The target was a sulfurtransferase from Pseudomonadota, with the sequence: MALQLDNRTIALDNDGFLRHTDDWTPELAHLIARELVGVELGEDHWPVLTLLRELYFDYDLAPANRQLVKAVRERLGRDKGSSIYLMSLFGGSPAKDAARIAGLPKPPHCL

The starting design was an antibody Fv, its heavy (H:) and light (L:) chains each numbered sequentially: VH: QVQLVQSGAEVKKPGASVKVSCKAFGYTFTSSAIHWVRQAPGQGLEWVGWIIIVLDVTNYAQKFQGRVTMTRDTSISTAYMELSRLRSDDTAVYYCARSELGSMSLDIWGQGTMVTVSS VL: DIQMTQSPSSVSASVGDRVTIACRASESIGTNLNWYQQRPGKAPQLLIYAASKLQSGVPSRFSGSGSGTDFTLTINSLQPEDFATYYCQQGKNGRLTFGGGTKLEIK

A model of the two together, with the target as the first chain:
């Protein structure tokens, strides 16, 4: 599948994950969030997206939901380190949808 | 002050295992990754692997896959590296070192642990 | 894995000299390159991170440059305490490799 951004065609896989990680920009993140996930990105989304990108690009890690909850709890505090909080930001599959928005490849197990 | 303090020197026979500890002081242990880096006598630095402390997720250099296990105990701010089926060319100083999440730079190093494997 | 080639393997210089050490990656690593100093019998210490950024507490006579595959560490006005071995290190894709080291000897 593909998205259009500024006369550019952005390639996605069949599950809505970015095919080329170098295509990612914050503008593309807004587009993916709106078109594929059905959310508008605000101040509370970006710390989670930044954390996901750090884990992937530094550690080659696409975290499962329980790993993401633990990482968010450590970085952002216990009140934000819950499945309920992440679902309030990203919907029913928060690790998967946050990874789409963060421009990461499909997680190996899609947890 | 921020520091990493390692367990003492070890002498082992070939085929044995060694477990080295690395205790963190002066920072939030769970906000970091701990790397293990070794240096054989007169040789350069060789990365063994890392553990992301909060996630308990590890990654090992291919050379050590199947022989190394990295663990941690967050209640005592301590990381561990266990190397099994030791051979004489595992003789080295083993360092632990910290990286912050978002970086692969090793900004704090332990004092090193000499592991001698004598045949 | 990405191979890191350091040159020279050793260099002999005098106090006050300018010394340059090179590091080459087998593929592009952007600016994900760090430099370490190791004094005899001591653990390594971080000098430079992100190719060119000076670690806190490191003297300004140290500088780093480069991106992609070719990187340099420069020591301006060499001091006696700079007698050590220097290593570069890449951290791309969650796997670290070090250069072979450059031993800096004082004449």
């Amino acid at each position: 599948m593909a998205l259009q951004l500024d006369n550019r065609t952005i390639a996605l896989d069949n599950d809505g994950f970015l095919r080329h990680t170098d295509d990612w920009t914050p503008e593309l993140a807004h587009l993916i969030a709106r078109e594929l996930v059905g959310v508008e990105l605000g101040e509370d989304h970006w710390p989670v997206l930044t954390l996901l990108r750090e884990l992937y690009f530094d550690y080659d890690l696409a975290p499962a939901n329980r790993q993401l909850v633990k990482a968010v709890r450590e970085r952002l505090g216990r009140d934000k380190g819950s499945s309920i909080y992440l679902m309030s930001l990203f919907g029913g599959s928060p690790a998967k949808d946050a990874a789409r928005i963060a421009g990461l490849p499909k997680p190996p197990h899609c947890l | 002050q921020v520091q990493l303090v390692q367990s003492g020197a070890e002498v082992k026979k070939p085929g044995a295992s060694v477990k080295v500890s690395c205790k963190a002081f002066g920072y939030t242990f769970t906000s970091s990754a701990i790397h293990w880096v070794r240096q054989a006598p007169g040789q350069g630095l060789e990365w063994v692997g890392w553990i992301i402390i909060v996630l308990d997720v590890t990654n090992y250099a291919q050379k050590f896959q199947g022989r190394v296990t990295m663990t941690r105990d967050t209640s005592i701010s301590t990381a561990y590296m266990e190397l099994s089926r030791l051979r004489s060319d595992d003789t080295a100083v083993y360092y632990c070192a910290r990286s912050e999440l978002g970086s692969m730079s090793l900004d704090i190093w332990g004092q090193g642990t000499m592991v001698t494997v004598s045949s | 894995d990405i191979q890191m080639t350091q040159s020279p393997s050793s260099v002999s210089a005098s106090v006050g000299d300018r010394v340059t050490i090179a590091c080459r990656a087998s593929e592009s690593i952007g600016t994900n390159l760090n430099w370490y100093q190791q004094r005899p019998g001591k653990a390594p210490q971080l000098l430079i991170y992100a190719a060119s950024k000076l670690q806190s507490g490191v003297p300004s006579r140290f500088s780093g440059s480069g991106s992609g595959t070719d990187f340099t560490l420069t020591i301006n006005s060499l001091q006696p305490e700079d007698f050590a071995t220097y290593y570069c290190q890449q951290g791309k894709n969650g796997r670290l490799t070090f250069g072979g080291g450059t031993k800096l000897e004082i004449k």

All structures and binding outcomes described here were computed, and none was measured experimentally.

The first variant changed H:Ile52 to Phe and H:Val57 to Leu in CDR-H2, where the original side chains lay against target Tyr59 and Leu61, respectively. The pair appeared detrimental to predicted binding, and the starting design remained the parent sequence. No reliable bound arrangement emerged. Both replacements were hydrophobic but larger, so crowding was a possible cause.

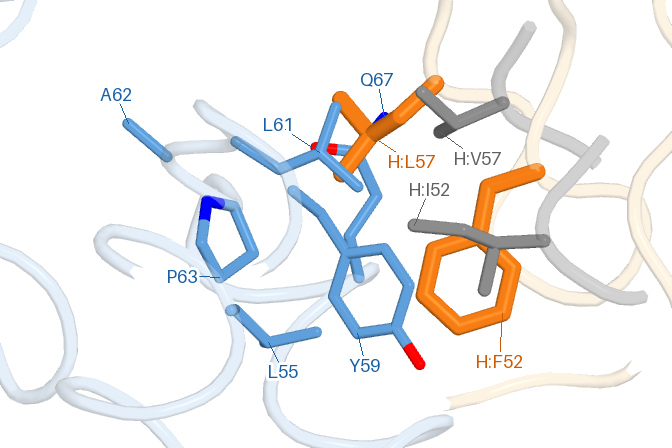
H:Ile52 to Phe and H:Val57 to Leu near target Tyr59 and Leu61, with old side chains gray, new ones orange and target residues blue. Throughout, dashed lines are the polar contacts of just the one model drawn; the description keeps to bonds found in a majority of the models.

In CDR-H1, H:Thr30 was changed to His. The threonine had rested against Glu74, on a target helix, and hydrogen-bonded to it. This variant was predicted to bind far more loosely than the parent sequence and could not be placed with confidence. An imidazole ring probably could not reproduce the geometry of the short hydroxyl side chain.

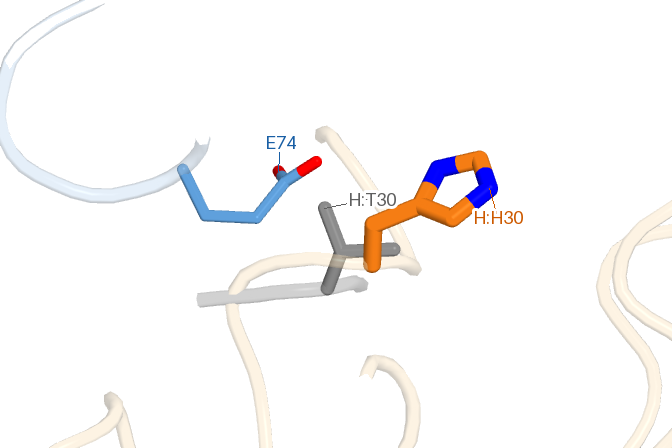
H:Thr30 to His beside target Glu74.

The next change was L:Gly94 to Glu in CDR-L3, whose main chain had bonded to that of target Asp58. As a result, much of the predicted affinity was lost, and the binding mode became uncertain. Glutamate may have restricted a backbone conformation open to glycine, or brought negative charge too near target Asp58 and Asp60.

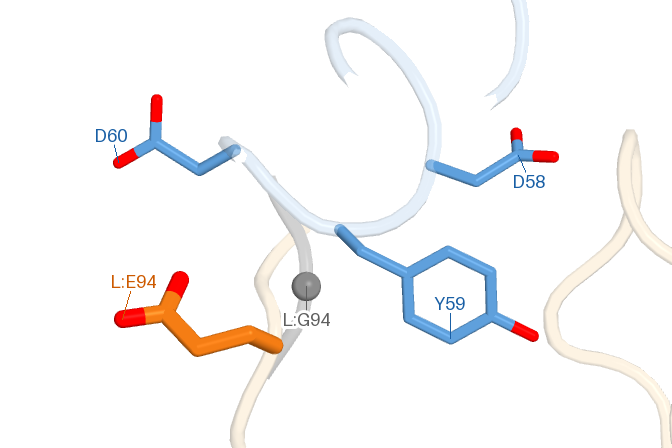
L:Gly94 to Glu beside target Asp58, Tyr59 and Asp60.

H:Trp50 to Tyr in CDR-H2 was combined with L:Asn93 to Asp in CDR-L3. The tryptophan had packed against target Tyr59, while the asparagine had only grazed Phe57, Asp58 and Asp60. Computed affinity following these changes turned out much lower, with no dependable model of the complex. A smaller aromatic surface and an added carboxylate near acidic residues were both plausible causes.

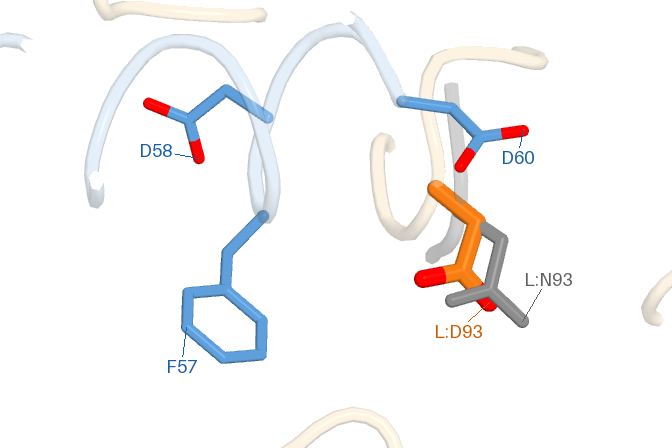
L:Asn93 to Asp near target Phe57, Asp58 and Asp60.

Another variant changed the same lightly engaged L:Asn93 to Lys, along with L:Asn32 to Ser at a CDR-L1 position without stable target contact. This amounted to a predicted upgrade to binding, and the variant became the parent sequence. L:Lys93 formed a main-chain hydrogen bond with the backbone of target Phe57, the H:Leu101 backbone gained one to target Arg75, and L:Ser32 remained unengaged. Lysine may have suited the nearby acidic surface, although its effect was not separated from that of the serine.

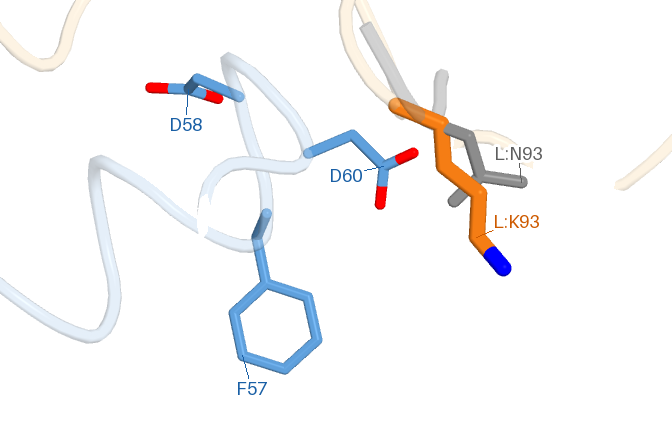
L:Asn93 to Lys near target Phe57, Asp58 and Asp60.

H:Val54 to Tyr in CDR-H2 was then paired with H:Ser99 to Trp in CDR-H3. The valine had leaned on target Lys70 and Glu74, and the serine had hydrogen-bonded to Tyr59. The pair was judged a major setback for modelled binding. No credible complex was obtained, possibly because there was too little room for an aromatic ring at one or both sites.

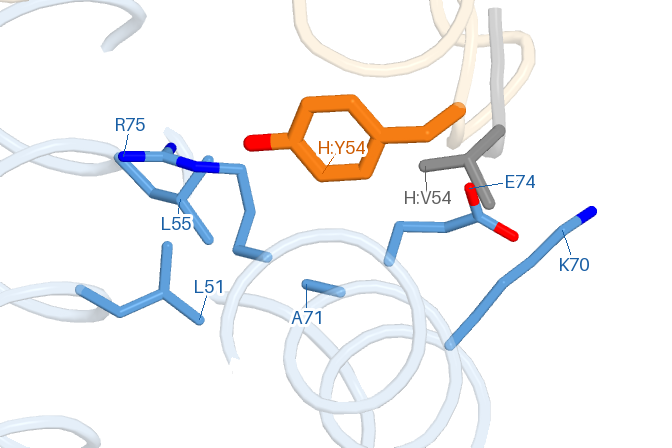
H:Val54 to Tyr near target Lys70, Ala71, Glu74 and Arg75.

H:Met104, which lay against target Asp58 and Tyr59 from CDR-H3, was changed to Glu. The change appeared strongly detrimental to predicted binding and left the placement of the antibody unresolved. It probably exchanged a flexible, nonpolar cover for the tyrosine for a charge that was costly to bury and repelled by the aspartate.

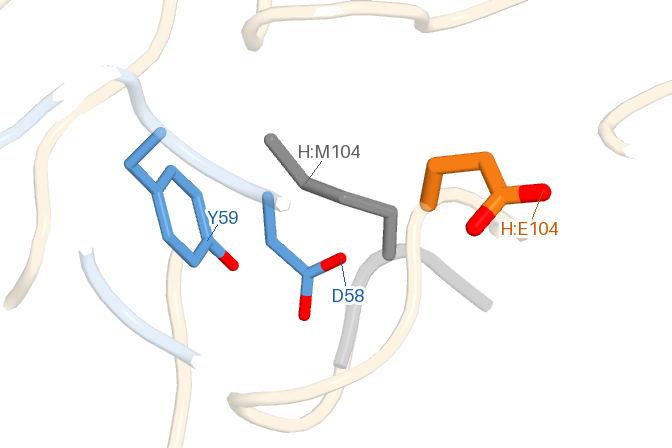
H:Met104 to Glu beside target Asp58 and Tyr59.

Also in CDR-H3, H:Ser99 to Met was combined with H:Gly102 to Asn. The serine had bonded to target Tyr59, and the glycine had brushed Glu54, Asp58, Tyr59 and Arg75. The variant was expected to bind much more loosely than the parent sequence. Its contacts could not be assigned reliably, but added bulk at either position may have kept the loop from settling against the target.

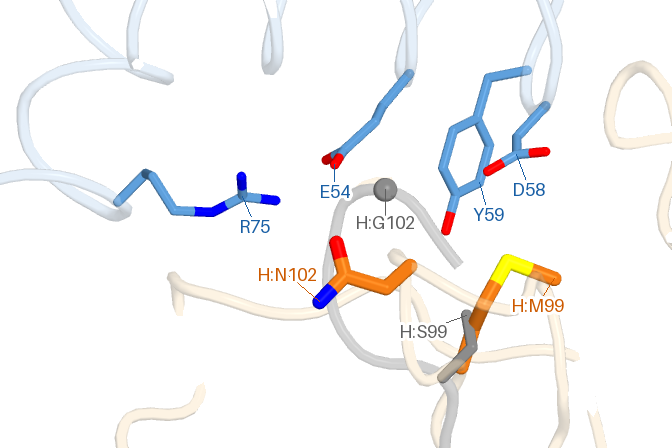
H:Ser99 to Met and H:Gly102 to Asn, overlaid on the earlier pose near target Glu54, Asp58, Tyr59 and Arg75.

The following variant carried H:Ala33 to Leu in CDR-H1 and L:Lys92 to Arg in CDR-L3. The alanine had packed against target Tyr59, whereas the lysine had made only glancing contact with Phe57 and Asp58. As a result of these changes, predicted affinity was gained, and both entered the parent sequence. H:Leu33 still met Tyr59, and L:Arg92 stayed peripheral. Backbone hydrogen bonds appeared from H:Ser31 to target Glu74 and from H:Gly102 to Tyr59, while H:Ser99 lost its bond to Tyr59. Leucine plausibly filled the space beside the ring more fully, though neither change was tested alone.

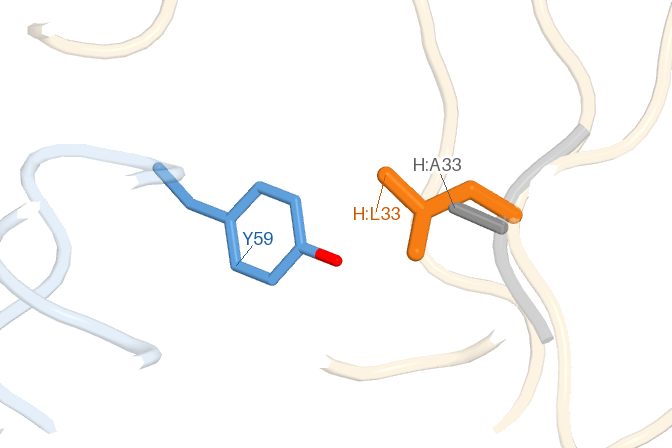
H:Ala33 to Leu beside target Tyr59.

Neighbouring CDR-H2 residues were next exchanged, H:Val54 to Leu and H:Leu55 to Val. Both had touched target Lys70, and the leucine had also reached Gln67. Modelled affinity following the exchange turned out far lower, and no trustworthy pose was found. Since the overall composition was unchanged, the fit against this helix probably depended on the length and branching of each side chain.

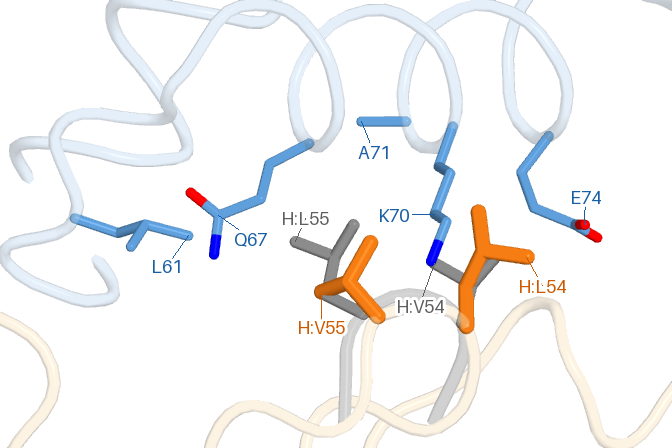
H:Val54 to Leu and H:Leu55 to Val, overlaid on the earlier pose near target Gln67, Lys70 and Glu74.

H:Ser99, by now without a persistent target contact, was changed to Ala. This represented a downgrade to predicted binding, and serine was retained. Alanine likewise made no lasting contact, while H:Leu101 gained packing against target Tyr59, so the contacts did not explain the result. The serine hydroxyl may have helped to shape CDR-H3 from within.

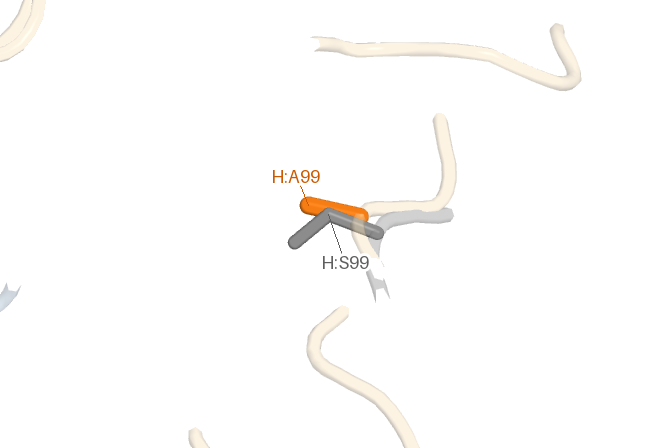
H:Ser99 to Ala, with no target residue close enough to be drawn.

H:Leu33 to Trp was tried together with H:Gly102 to Trp. Both original residues had engaged target Tyr59, the leucine by packing and the glycine through a backbone hydrogen bond. The combination was judged a heavy loss for predicted binding and yielded no well-defined complex. The indole rings probably demanded more space than the surroundings of the tyrosine offered.

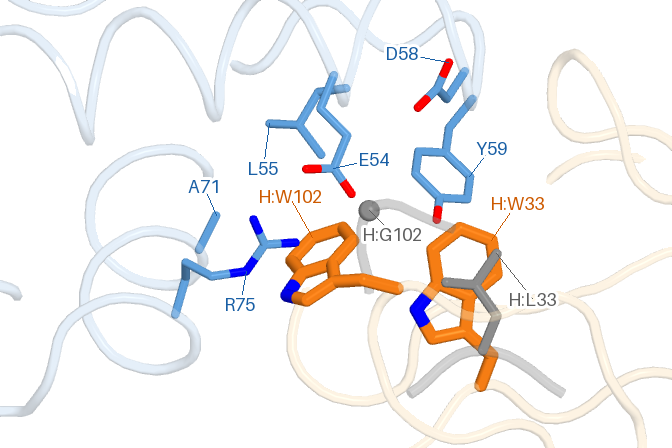
H:Leu33 to Trp and H:Gly102 to Trp near target Asp58, Tyr59 and Arg75.

L:Arg92, which only skimmed target Phe57 and Asp58, was changed to Thr. The change appeared beneficial to predicted binding and was carried into the parent sequence. Threonine touched the same residues just as lightly, while H:Ser31 gained a hydrogen bond to target Glu74, previously reached through its backbone. Local contacts offered no explanation, but the shorter, branched residue may have adjusted CDR-L3 and hence the seating of the antibody.

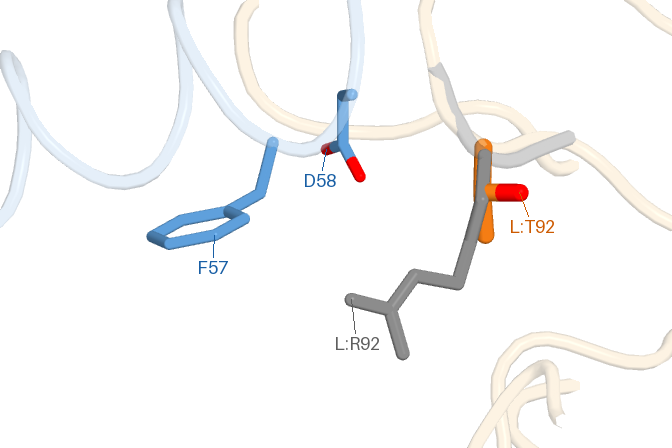
L:Arg92 to Thr beside target Phe57 and Asp58.

H:Ser103 to Thr in CDR-H3 was combined with the reversal of L:Thr92 to Arg. The serine backbone had bonded to target Tyr59, and L:Thr92 had sat at the fringe of Phe57 and Asp58. This variant was computed to bind far less tightly than the parent sequence. H:Thr103 kept the backbone bond and H:Leu101 gained packing against Tyr59, but the bonds from H:Ser31 to Glu74 and from the H:Glu100 backbone to Tyr59 disappeared. Arginine had already compared unfavorably with threonine, and the extra methyl group in CDR-H3 may have compounded the loss.

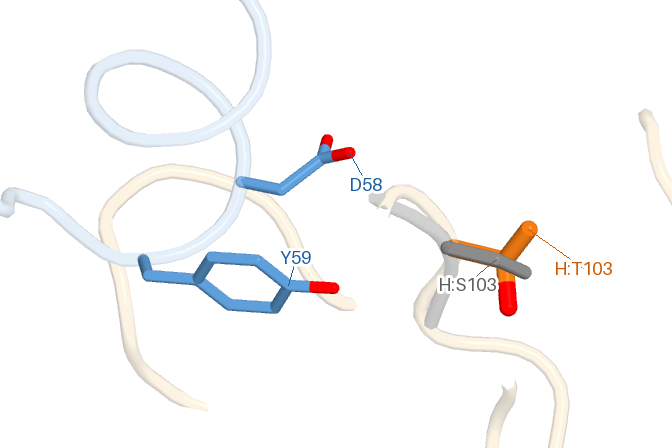
H:Ser103 to Thr beside target Asp58 and Tyr59.

H:Thr30 to His was next paired with H:Leu101 to Asp in CDR-H3. The threonine had hydrogen-bonded to target Glu74, and the leucine backbone to Arg75. As a result of the pair, predicted affinity fell sharply. In a shifted pose, H:His30 had no stable partner and H:Asp101 scarcely reached target Asp58. H:Trp50 moved from Tyr59 to Leu61, H:Val57 met Gln67 and Ala71, and H:Ser31 and H:Val54 lost their hold on Glu74. Because the histidine had been damaging alone, any further cost of placing aspartate near an acidic surface remained uncertain.

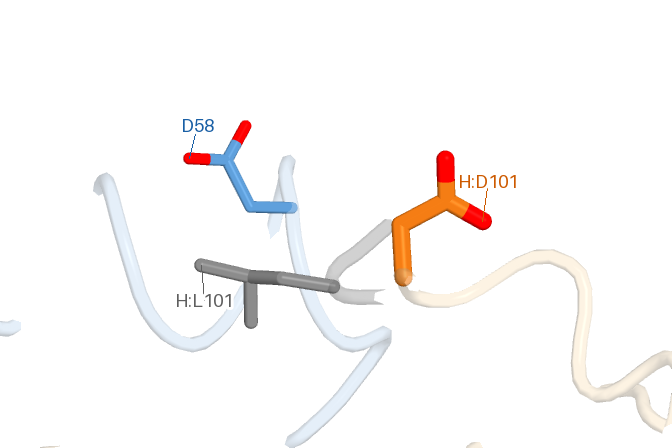
H:Leu101 to Asp near target Asp58, with the old binder overlaid on the new pose.

H:Gly102, whose backbone bonded to target Tyr59, was changed to Tyr. Predicted affinity following this single change turned out much lower, and the antibody had no convincing placement. Together with the paired changes to asparagine and tryptophan, this suggested that the position needed the small size or backbone freedom of glycine.

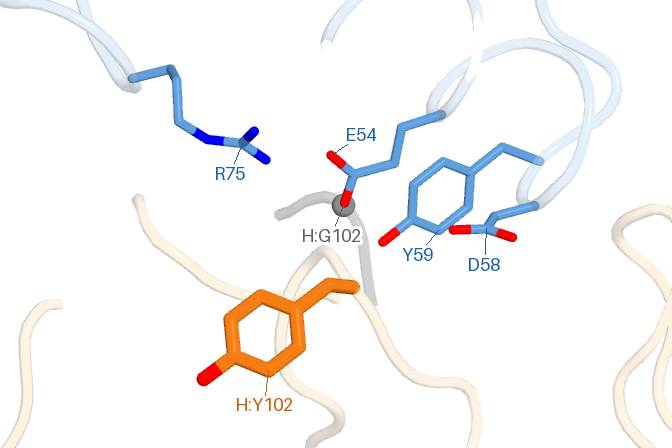
H:Gly102 to Tyr near target Glu54, Asp58, Tyr59 and Arg75.

In CDR-H2, H:Ile52 to Val accompanied H:Leu55 to Ile. The isoleucine had rested on target Tyr59, and the leucine on Gln67 and Lys70. Together they amounted to a severe downgrade in modelled binding, with no secure bound orientation. Shortening the first side chain or moving the branch point of the second may have been enough to spoil a close fit.

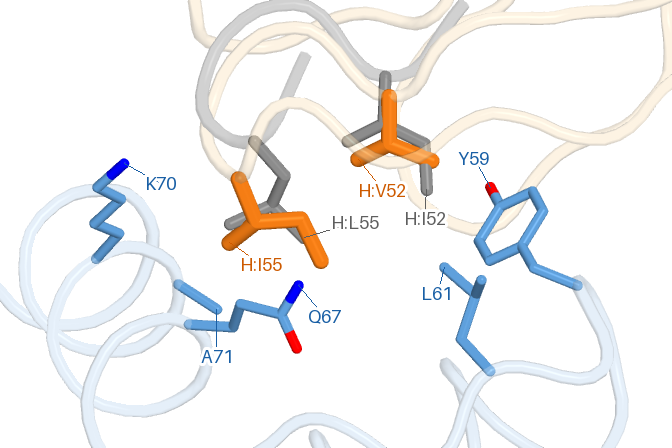
H:Ile52 to Val and H:Leu55 to Ile near target Tyr59, Gln67 and Lys70.

In CDR-H3, H:Glu100 to Gly was combined with H:Leu101 to Thr. Their backbones had bonded to target Tyr59 and Arg75, respectively. The pair was judged a large loss for predicted binding. H:Gly100 made no consistent contact and H:Thr101 packed against Tyr59, while H:Thr30, H:Ser31 and H:Val54 all lost their interactions with target Glu74. A more flexible or reshaped CDR-H3 may have disturbed the seating of the neighbouring loops.

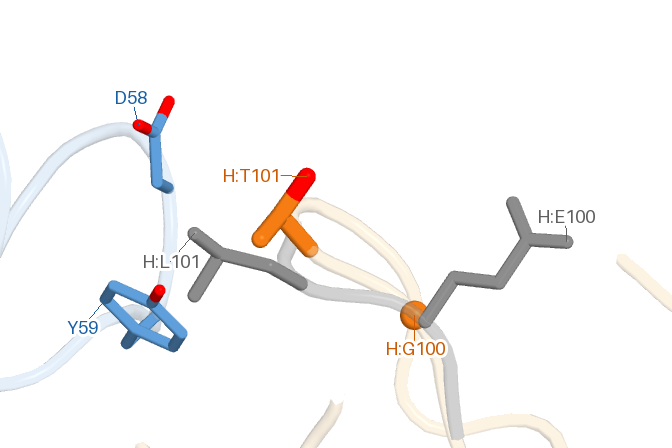
H:Glu100 to Gly and H:Leu101 to Thr near target Asp58 and Tyr59, with the old binder overlaid on the new pose.

The best design overall differed from the start by H:Ala33 to Leu, L:Asn32 to Ser, L:Lys92 to Thr and L:Asn93 to Lys. It was predicted to bind far better than the starting design, through a confidently modelled interface.

Its sequence was: VH: QVQLVQSGAEVKKPGASVKVSCKAFGYTFTSSLIHWVRQAPGQGLEWVGWIIIVLDVTNYAQKFQGRVTMTRDTSISTAYMELSRLRSDDTAVYYCARSELGSMSLDIWGQGTMVTVSS VL: DIQMTQSPSSVSASVGDRVTIACRASESIGTSLNWYQQRPGKAPQLLIYAASKLQSGVPSRFSGSGSGTDFTLTINSLQPEDFATYYCQQGTKGRLTFGGGTKLEIK

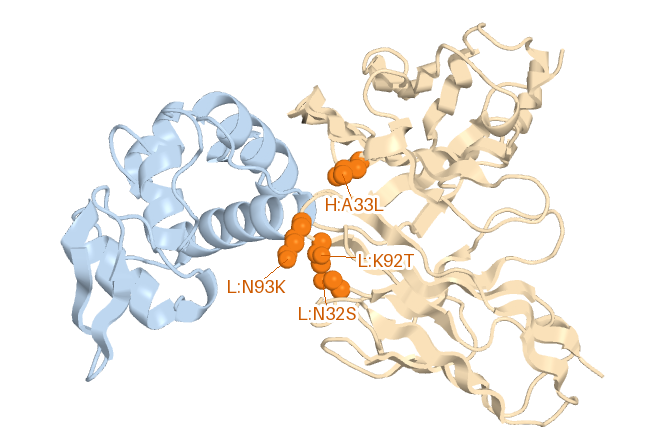
The whole final complex, with the target pale blue, the binder pale orange and the side chains that differ from the start as orange spheres.

Taken together, the predictions favored a binder that enclosed target Tyr59 with closely fitted hydrophobic side chains: leucine at H:33, tryptophan at H:50, isoleucine at H:52 and methionine at H:104. The backbones of H:Glu100, H:Gly102 and H:Ser103 bonded to the same tyrosine, and that of H:Leu101 to target Arg75, an arrangement that seemed to need glycine at H:102 and to benefit from serine at H:99. Along the helix bearing target Gln67, Lys70 and Glu74, the preferred residues were small hydroxyl-bearing ones at H:30 and H:31 for hydrogen bonding, with valine at H:54 and leucine at H:55 for packing. In the light chain, L:Lys93 and L:Gly94 paired with the backbone of target Phe57 and Asp58, and threonine was preferred to arginine at L:92.

The predictions disfavored variants that added acidic side chains near target Asp58 and Asp60, put bulky rings in place of small interface residues, or altered the length and branching of the aliphatic residues in CDR-H2. Because many changes came in pairs, the clearest evidence for individual positions concerned H:Thr30, H:Ser99, H:Gly102, H:Met104, L:Thr92 and L:Gly94.